# A helical minibinder against an ArsR-type helix-turn-helix protein

The starting design was a 65-residue minibinder that laid two helices against a largely helical surface of its target, a bacterial HTH ArsR-type domain-containing protein.

Target sequence: MAVRQMAPDGRDHDLTPPVPSQNGKCARLDAEELMLRAQDASNLMKALAHEGRLMILCHLSSGEKSVTELENLLESRQAAVSQQLARLRLEGLVSSRREGKAIYYTLSDPRARRLIEVVYEMFCSTD

Starting binder: SALEASRRQLIGDLEDVARTMLRILFKQLRRAGRDTPAARARARRRVQRRYQSLRNPIERFHAAV

Predicted structure:
């Protein structure tokens, strides 16, 4: 910690890693990179603007779950839950694994995990 | 500009998420027999707090450009 004022070994310039500014500026990103990140964020928000998908993601934030577990938690038909999971998998927000006859899903996007943690208490806790 | 249009789209998308949160909460209130004006007001405040916590980073991110 005390050595953070020194330049890293092997570097030609005195760069301290950027500290998040209170101004909120994201220096050094060009407009094209910002637009790509904004599109990814928009795609995430659009996936969340659906009751079934939002609830699935909330339940997955506490750990992996099978389709059957999600059906019970959502009181929804298996076909409806599977359809939304397929959508979320195509969007890259969840991943699946097979164990025996069951398929388990987990959150696979760290940004989605962080966003869902903000809202988790409203839907998936007991009050 | 393209960046301003991007910001507006993100905020609009977040507003859609907030409306989705409210729909879920109101449906839960109705199913539990607890759909009162006071309960709805509490739900709106809970959603407003989450909305703001998600909106603030978006605004800071775009202001940095």

The binder's first helix ran from target L34 and M35, past S42 and M45, to E51, L54 and M55. Its second helix came back along target M122, V119, V118 and L115 and ended near L34. All structures and outcomes here were computed, and none was checked by experiment. Each round altered the best design so far, called the template, and was judged against it.

## Along the first helix

Round 1 made the change T20->L, where the binder's threonine had rested against target A49, H50 and E51. The result was a large predicted loss, and the template was kept. The variant could not be placed reliably on the target. Position 20 faced a loop running into a helix, and there may have been too little room there for leucine.

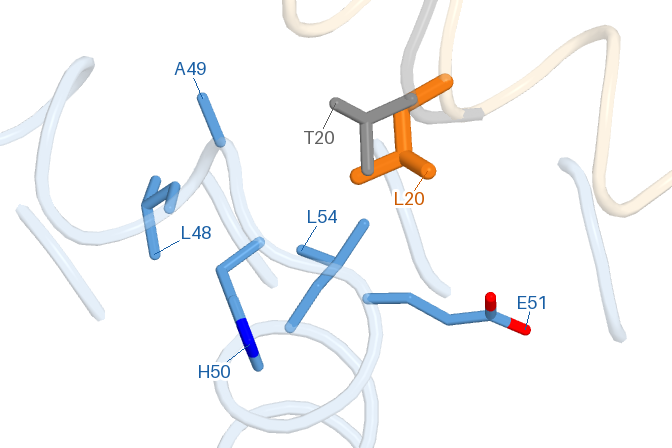
T20->L, with the old side chain in gray, the new one in orange, and target L48, A49, H50, E51 and L54 in blue. Throughout, dashed lines are the polar contacts of just the one model drawn; a bond that most other predictions lack is treated as absent in the text.

In round 2, A2->L replaced an alanine near the binder's N-terminus that touched target M35. Predicted binding was essentially unchanged, so the change was not carried forward. Leucine met the same methionine, while binder R46 gained a hydrogen bond to the backbone of target M122. Extra bulk at the edge of the interface apparently had little to add.

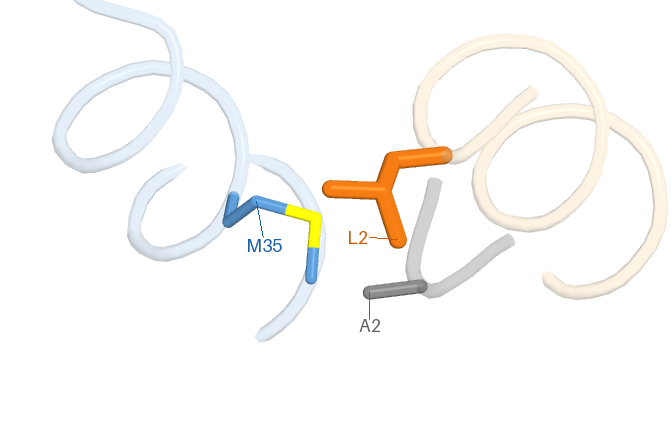
A2->L beside target M35.

Round 3 tried I24->T at an isoleucine seated among target E51, L54, M55 and F123. This was predicted to impair binding severely. No dependable bound arrangement emerged. Threonine keeps the branched shape but is smaller and carries a hydroxyl, probably a poor match for this mostly nonpolar patch.

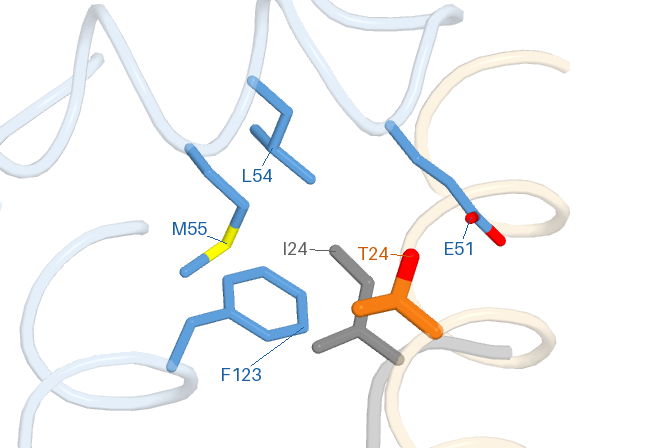
I24->T among target E51, L54, M55 and F123.

## The target's C-terminal helix and the adjoining surface

Round 4 combined R50->F and V65->A. On the binder's second helix, R50 had lain across target V118, V119 and M122, with a hydrogen bond to the V118 backbone and a salt bridge to E121; the terminal V65 had no consistent partner. The modelled interface improved, and this variant became the template.

F50 settled against target L115, V119 and M122, and A65 just grazed L34. Binder R46 gained a hydrogen bond to the backbone of target M122, while binder L25 lost touch with that residue. An aromatic ring plausibly suited this hydrophobic face well enough to outweigh the lost polar bonds, although the two changes were never separated.

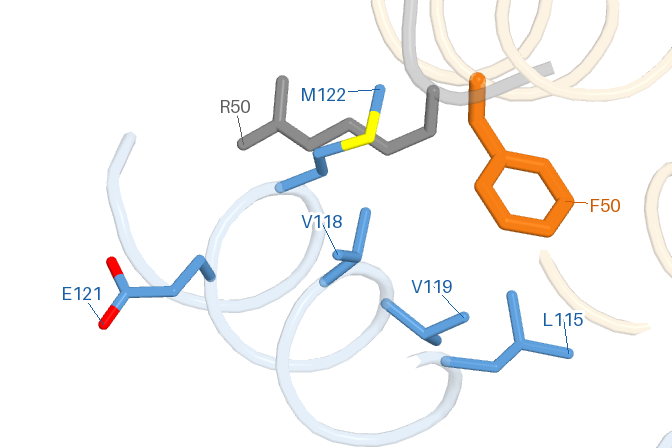
R50->F against target L115, V118, V119, E121 and M122.

Round 5 returned to the threonine facing target A49, H50 and E51, with T20->Q. The variant was far inferior by the score. As with leucine, the model gave no trustworthy placement. Since a polar and a nonpolar replacement fared alike, the site probably depended on threonine's compact, branched shape.

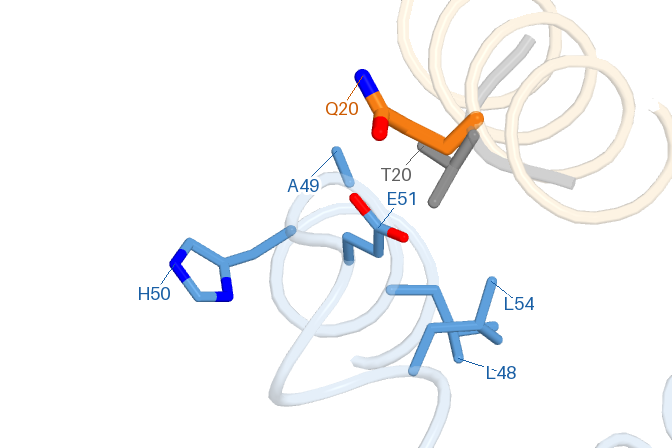
T20->Q beside target L48, A49, H50, E51 and L54.

In round 6, D13->S shortened a first-helix aspartate that hydrogen-bonded to target S42 and lay against M45 and K46. The change was predicted to destabilize the complex. Serine retained only M45, and farther off, binder L3 lost target L34 and binder L54 lost target L115. Serine was probably too short to reach S42, and it also gave up a negative charge next to K46.

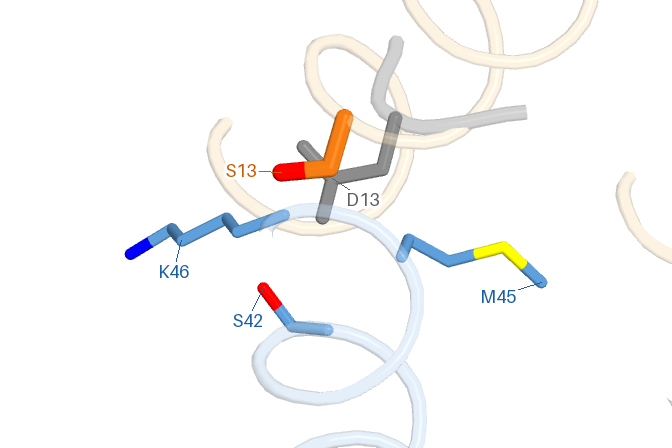
D13->S near target S42, M45 and K46.

Round 7 paired M21->Y with L54->W. In this template, binder M21 touched target F123, and binder L54 touched target L115. The modelled interface deteriorated sharply. With no reliable structure of the complex, there were no new contacts to read. Two large aromatics may have crowded the meeting helices, but either alone could have been responsible.

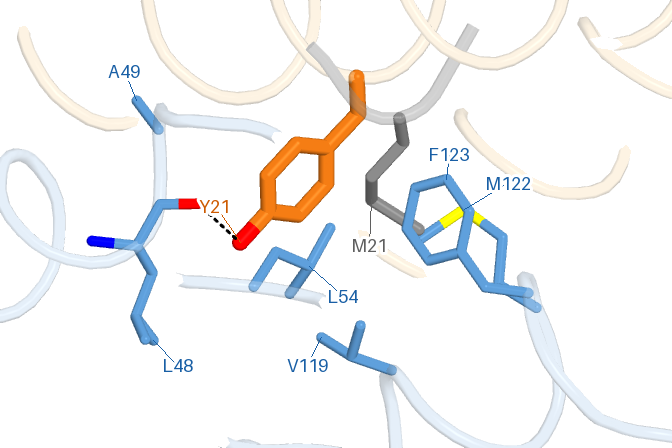
M21->Y among target L48, A49, L54, V119, M122 and F123.

Round 8 made the single change M21->I at that same methionine next to target F123. It was predicted to improve binding and was carried forward. Isoleucine reached target V119 and M122 as well as F123. Some contacts lapsed elsewhere: binder L3 with target L34, binder L14 with target M45, and the salt bridge from binder R23 to target E51. A compact hydrophobe, less flexible than methionine, probably fitted this spot more snugly.

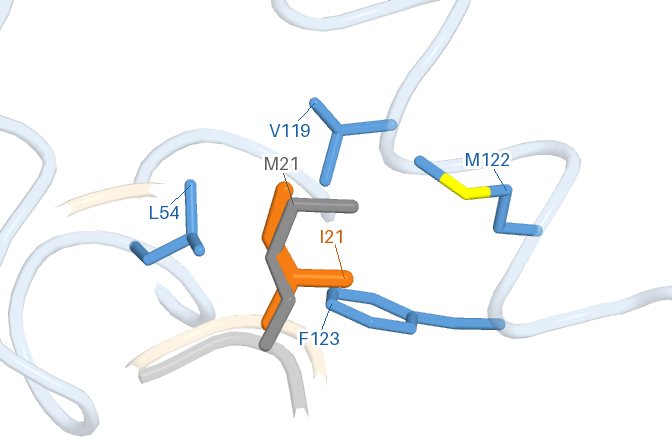
M21->I with target L54, V119, M122 and F123.

## Around target E51 and F123

Round 9 brought I24->V and Q28->Y together. Binder I24 had contacted target E51, L54, M55 and F123, and Q28, a turn along, had also leaned on F123. The pair gave a predicted loss. Valine no longer reached L54, and tyrosine only brushed F123. Binder I21 came away from target M122 and F123, and binder R46 lost its bond to the M122 backbone.

New contacts appeared from binder L3 to target L34 and from binder L25 to target M122, along with a salt bridge from binder R34 to target D127. These apparently did not make up for looser central packing, though neither change can be blamed alone.

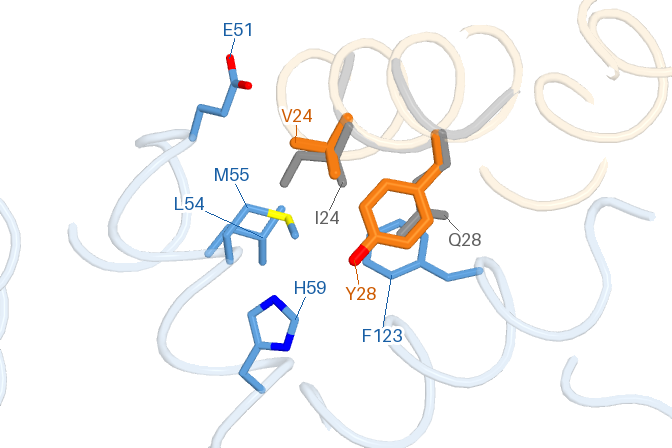
I24->V and Q28->Y, with the old binder laid onto the new pose, near target E51, L54, M55, H59 and F123.

In round 10, K27->H replaced a lysine that formed a salt bridge with target E51. The score hardly moved, and the template stayed. Histidine made no lasting contact with the target, while binder L3 regained target L34. The salt bridge seemed dispensable, as ion pairs often are when water competes for the charges.

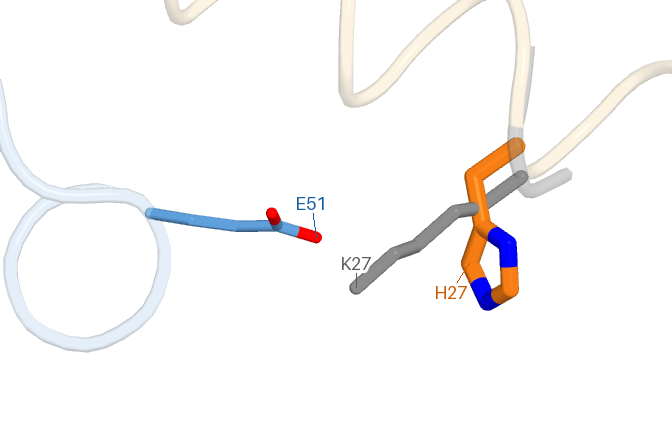
K27->H beside target E51.

## The binder's ends and the target helix carrying L34

Round 11 tested F61->A, removing a ring near the binder's C-terminus that had rested on target L34. This was predicted to stabilize the complex, and the variant became the template. Alanine itself scarcely reached L34, but binder L3 and H62 both now lay against it. The ring may have been keeping those side chains from settling onto the target.

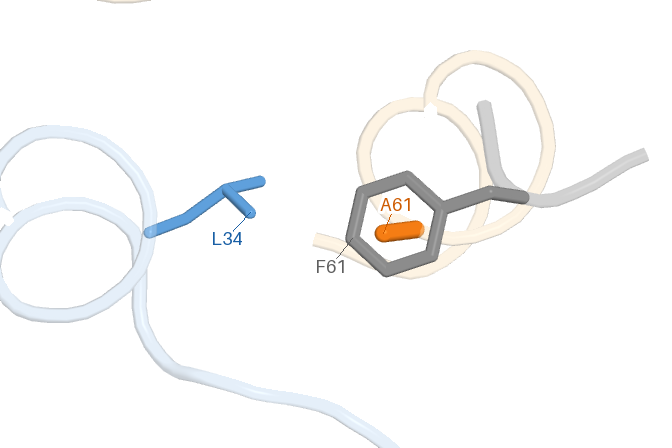
F61->A beside target L34.

Round 12 altered both ends with L3->Y and A64->G. Binder L3 had covered target L34 and M35, and the backbone of A64 had hydrogen-bonded to target R28. A large predicted loss followed. Neither new residue held on to the target, and binder H62 also let go of L34. Tyrosine may have fitted the leucine's place badly, or glycine may have frayed the end of the helix; this round could not distinguish the two.

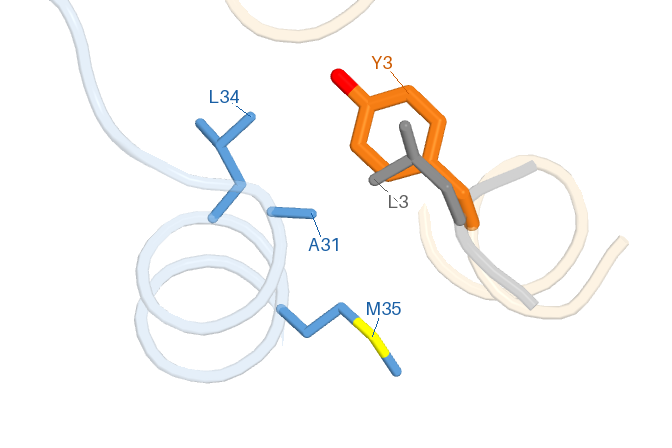
L3->Y near target A31, L34 and M35.

In round 13, L10->M came with R60->L. Binder L10 had sat over target A38, A41 and S42, whereas R60 had no regular contact. The variant was inferior by the score. Methionine kept only A38, and L60 remained off the target. A surface lined by such small residues may suit leucine's forked end better than a longer, flexible chain, although the paired change left the cause open.

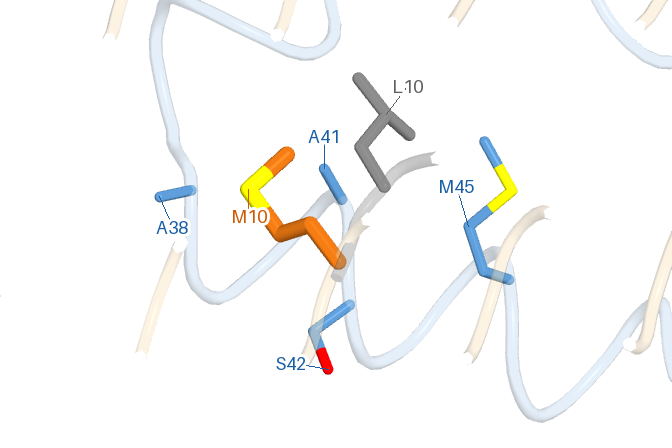
L10->M over target A38, A41, S42 and M45.

## The central face of the first helix

Round 14 applied I24->T to the current template, where the isoleucine still met target E51, L54, M55 and F123. The modelled interface deteriorated badly. This time the contacts could be read: threonine kept E51 and F123 but lost L54 and M55. Binder L14 picked up target M45 and binder I21 picked up target L54, while binder L3 lost M35 and binder F50 lost V118. Together with rounds 3 and 9, this suggested that the patch needed isoleucine's full nonpolar bulk.

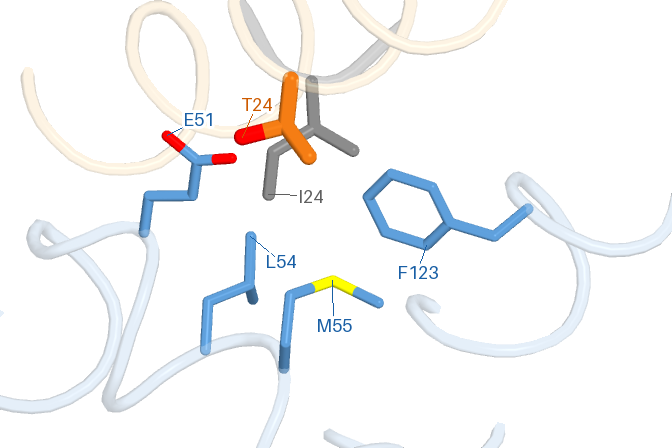
I24->T facing target E51, L54, M55 and F123.

Round 15 made L10->M alone, at the leucine covering target A38, A41 and S42. It was predicted to impair binding greatly. Methionine touched the same residues, so the contacts did not explain the drop; poorer shape fit or greater flexibility might. The change was evidently costly without R60->L, and why the pair had fared less badly was unclear.

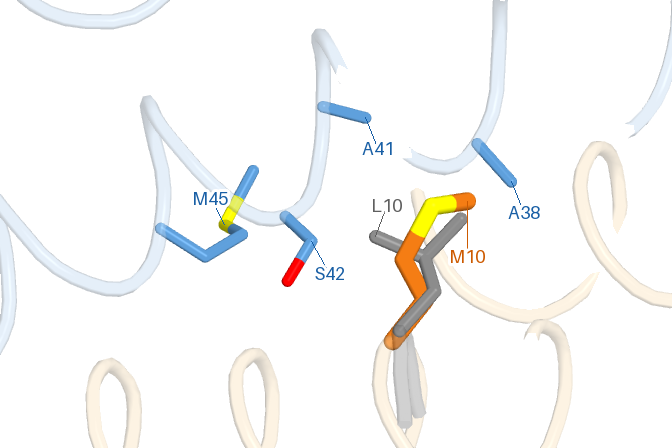
L10->M beside target A38, A41, S42 and M45.

Round 16 combined L14->D and R60->Q. Binder L14 had only skimmed target M45, and R60 still had no steady partner. The pair was predicted to destabilize the complex strongly. The binder adopted a different pose, with D14 hydrogen-bonding to target S42 and Q60 lightly touching R37. A charge within the hydrophobic stripe of binder L10, L14 and V17 may have upset how the helix sat, though L14->D was not tested alone.

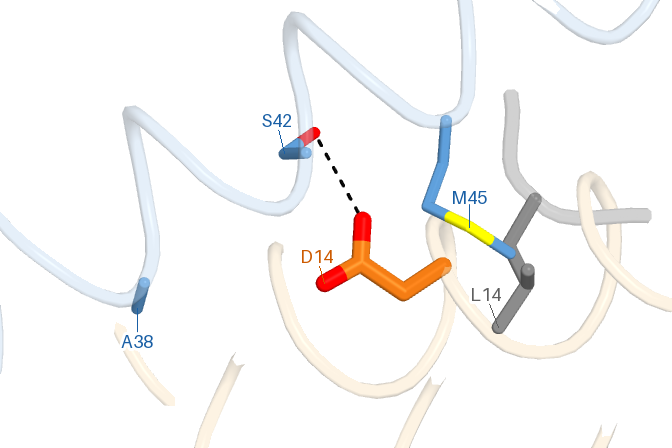
L14->D near target A38, S42 and M45.

## The edges of the second helix

In round 17, R46->D reversed the charge of an arginine that lay on target M122 and hydrogen-bonded to S125. Predicted binding stayed about level, and the change was not adopted. Aspartate kept only a glancing contact with M122, which suggested that the arginine's interactions at this rim contributed little overall.

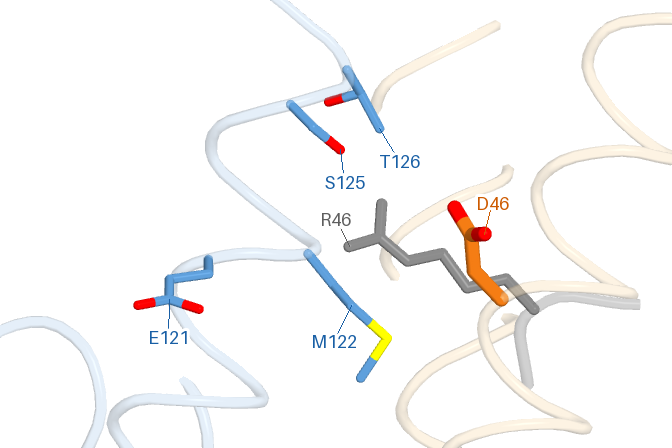
R46->D beside target E121, M122, S125 and T126.

Round 18 tried A64->Q at the alanine whose backbone bonded to target R28. There was no appreciable predicted gain or loss, and the template was retained. The bond disappeared, and glutamine made only faint contact with target V19 and P20. Losing that bond was therefore unlikely to explain round 12 by itself.

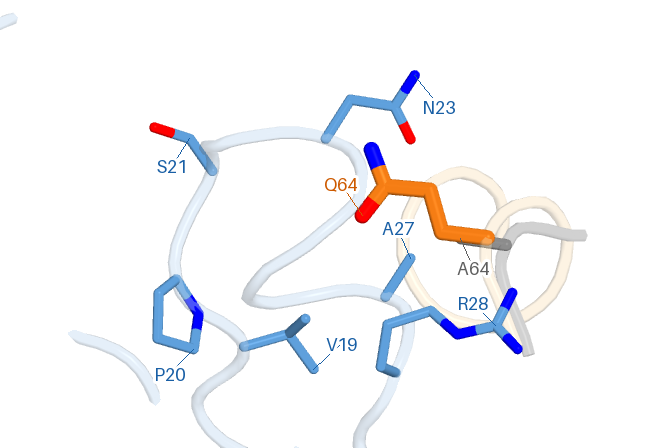
A64->Q near target V19, P20, S21, N23, A27 and R28.

## The interface as a whole

The best design was the template from round 11, carrying M21->I, R50->F, F61->A and V65->A. It was far superior to the start by the score, and its interface was predicted with confidence.

Final binder: SALEASRRQLIGDLEDVARTILRILFKQLRRAGRDTPAARARARRRVQRFYQSLRNPIERAHAAA

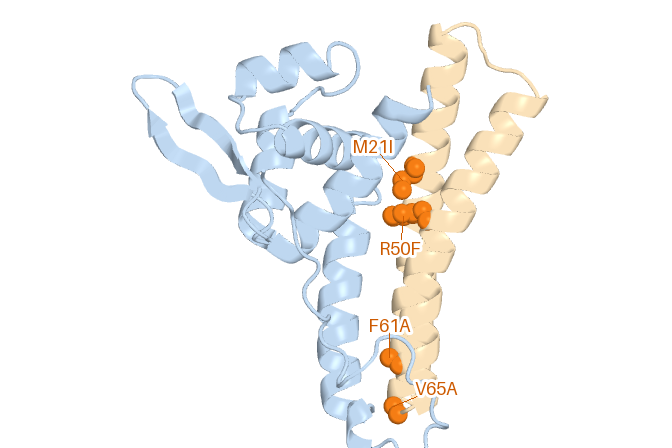
The whole final complex, with the target in pale blue, the binder in pale orange and the side chains that differ from the start as orange spheres.

For this target, the predictions favored a closely fitted, mostly hydrophobic stripe along the binder's first helix: leucine at 10 over target A38, A41 and S42, isoleucine at 21 against V119, M122 and F123, and isoleucine at 24 reaching L54 and M55. Two polar binder residues belonged with it, D13 bonding to target S42 and the compact T20 against target A49, H50 and E51. On the second helix, the favored designs placed phenylalanine at 50 on the target's L115 to M122 face, a change tested only alongside V65->A, and a small residue at 61 near target L34.

Binder positions 2, 27 and 46 tolerated the replacements tried, as 64 did glutamine, so those peripheral contacts seemed to offer some freedom. The predictions argued against longer side chains at 10 and 20 and smaller ones at 13 and 24. On the weaker evidence of paired changes, they also discouraged a charge at 14, glycine at 64, and bulky aromatics at 3, 21, 28 and 54.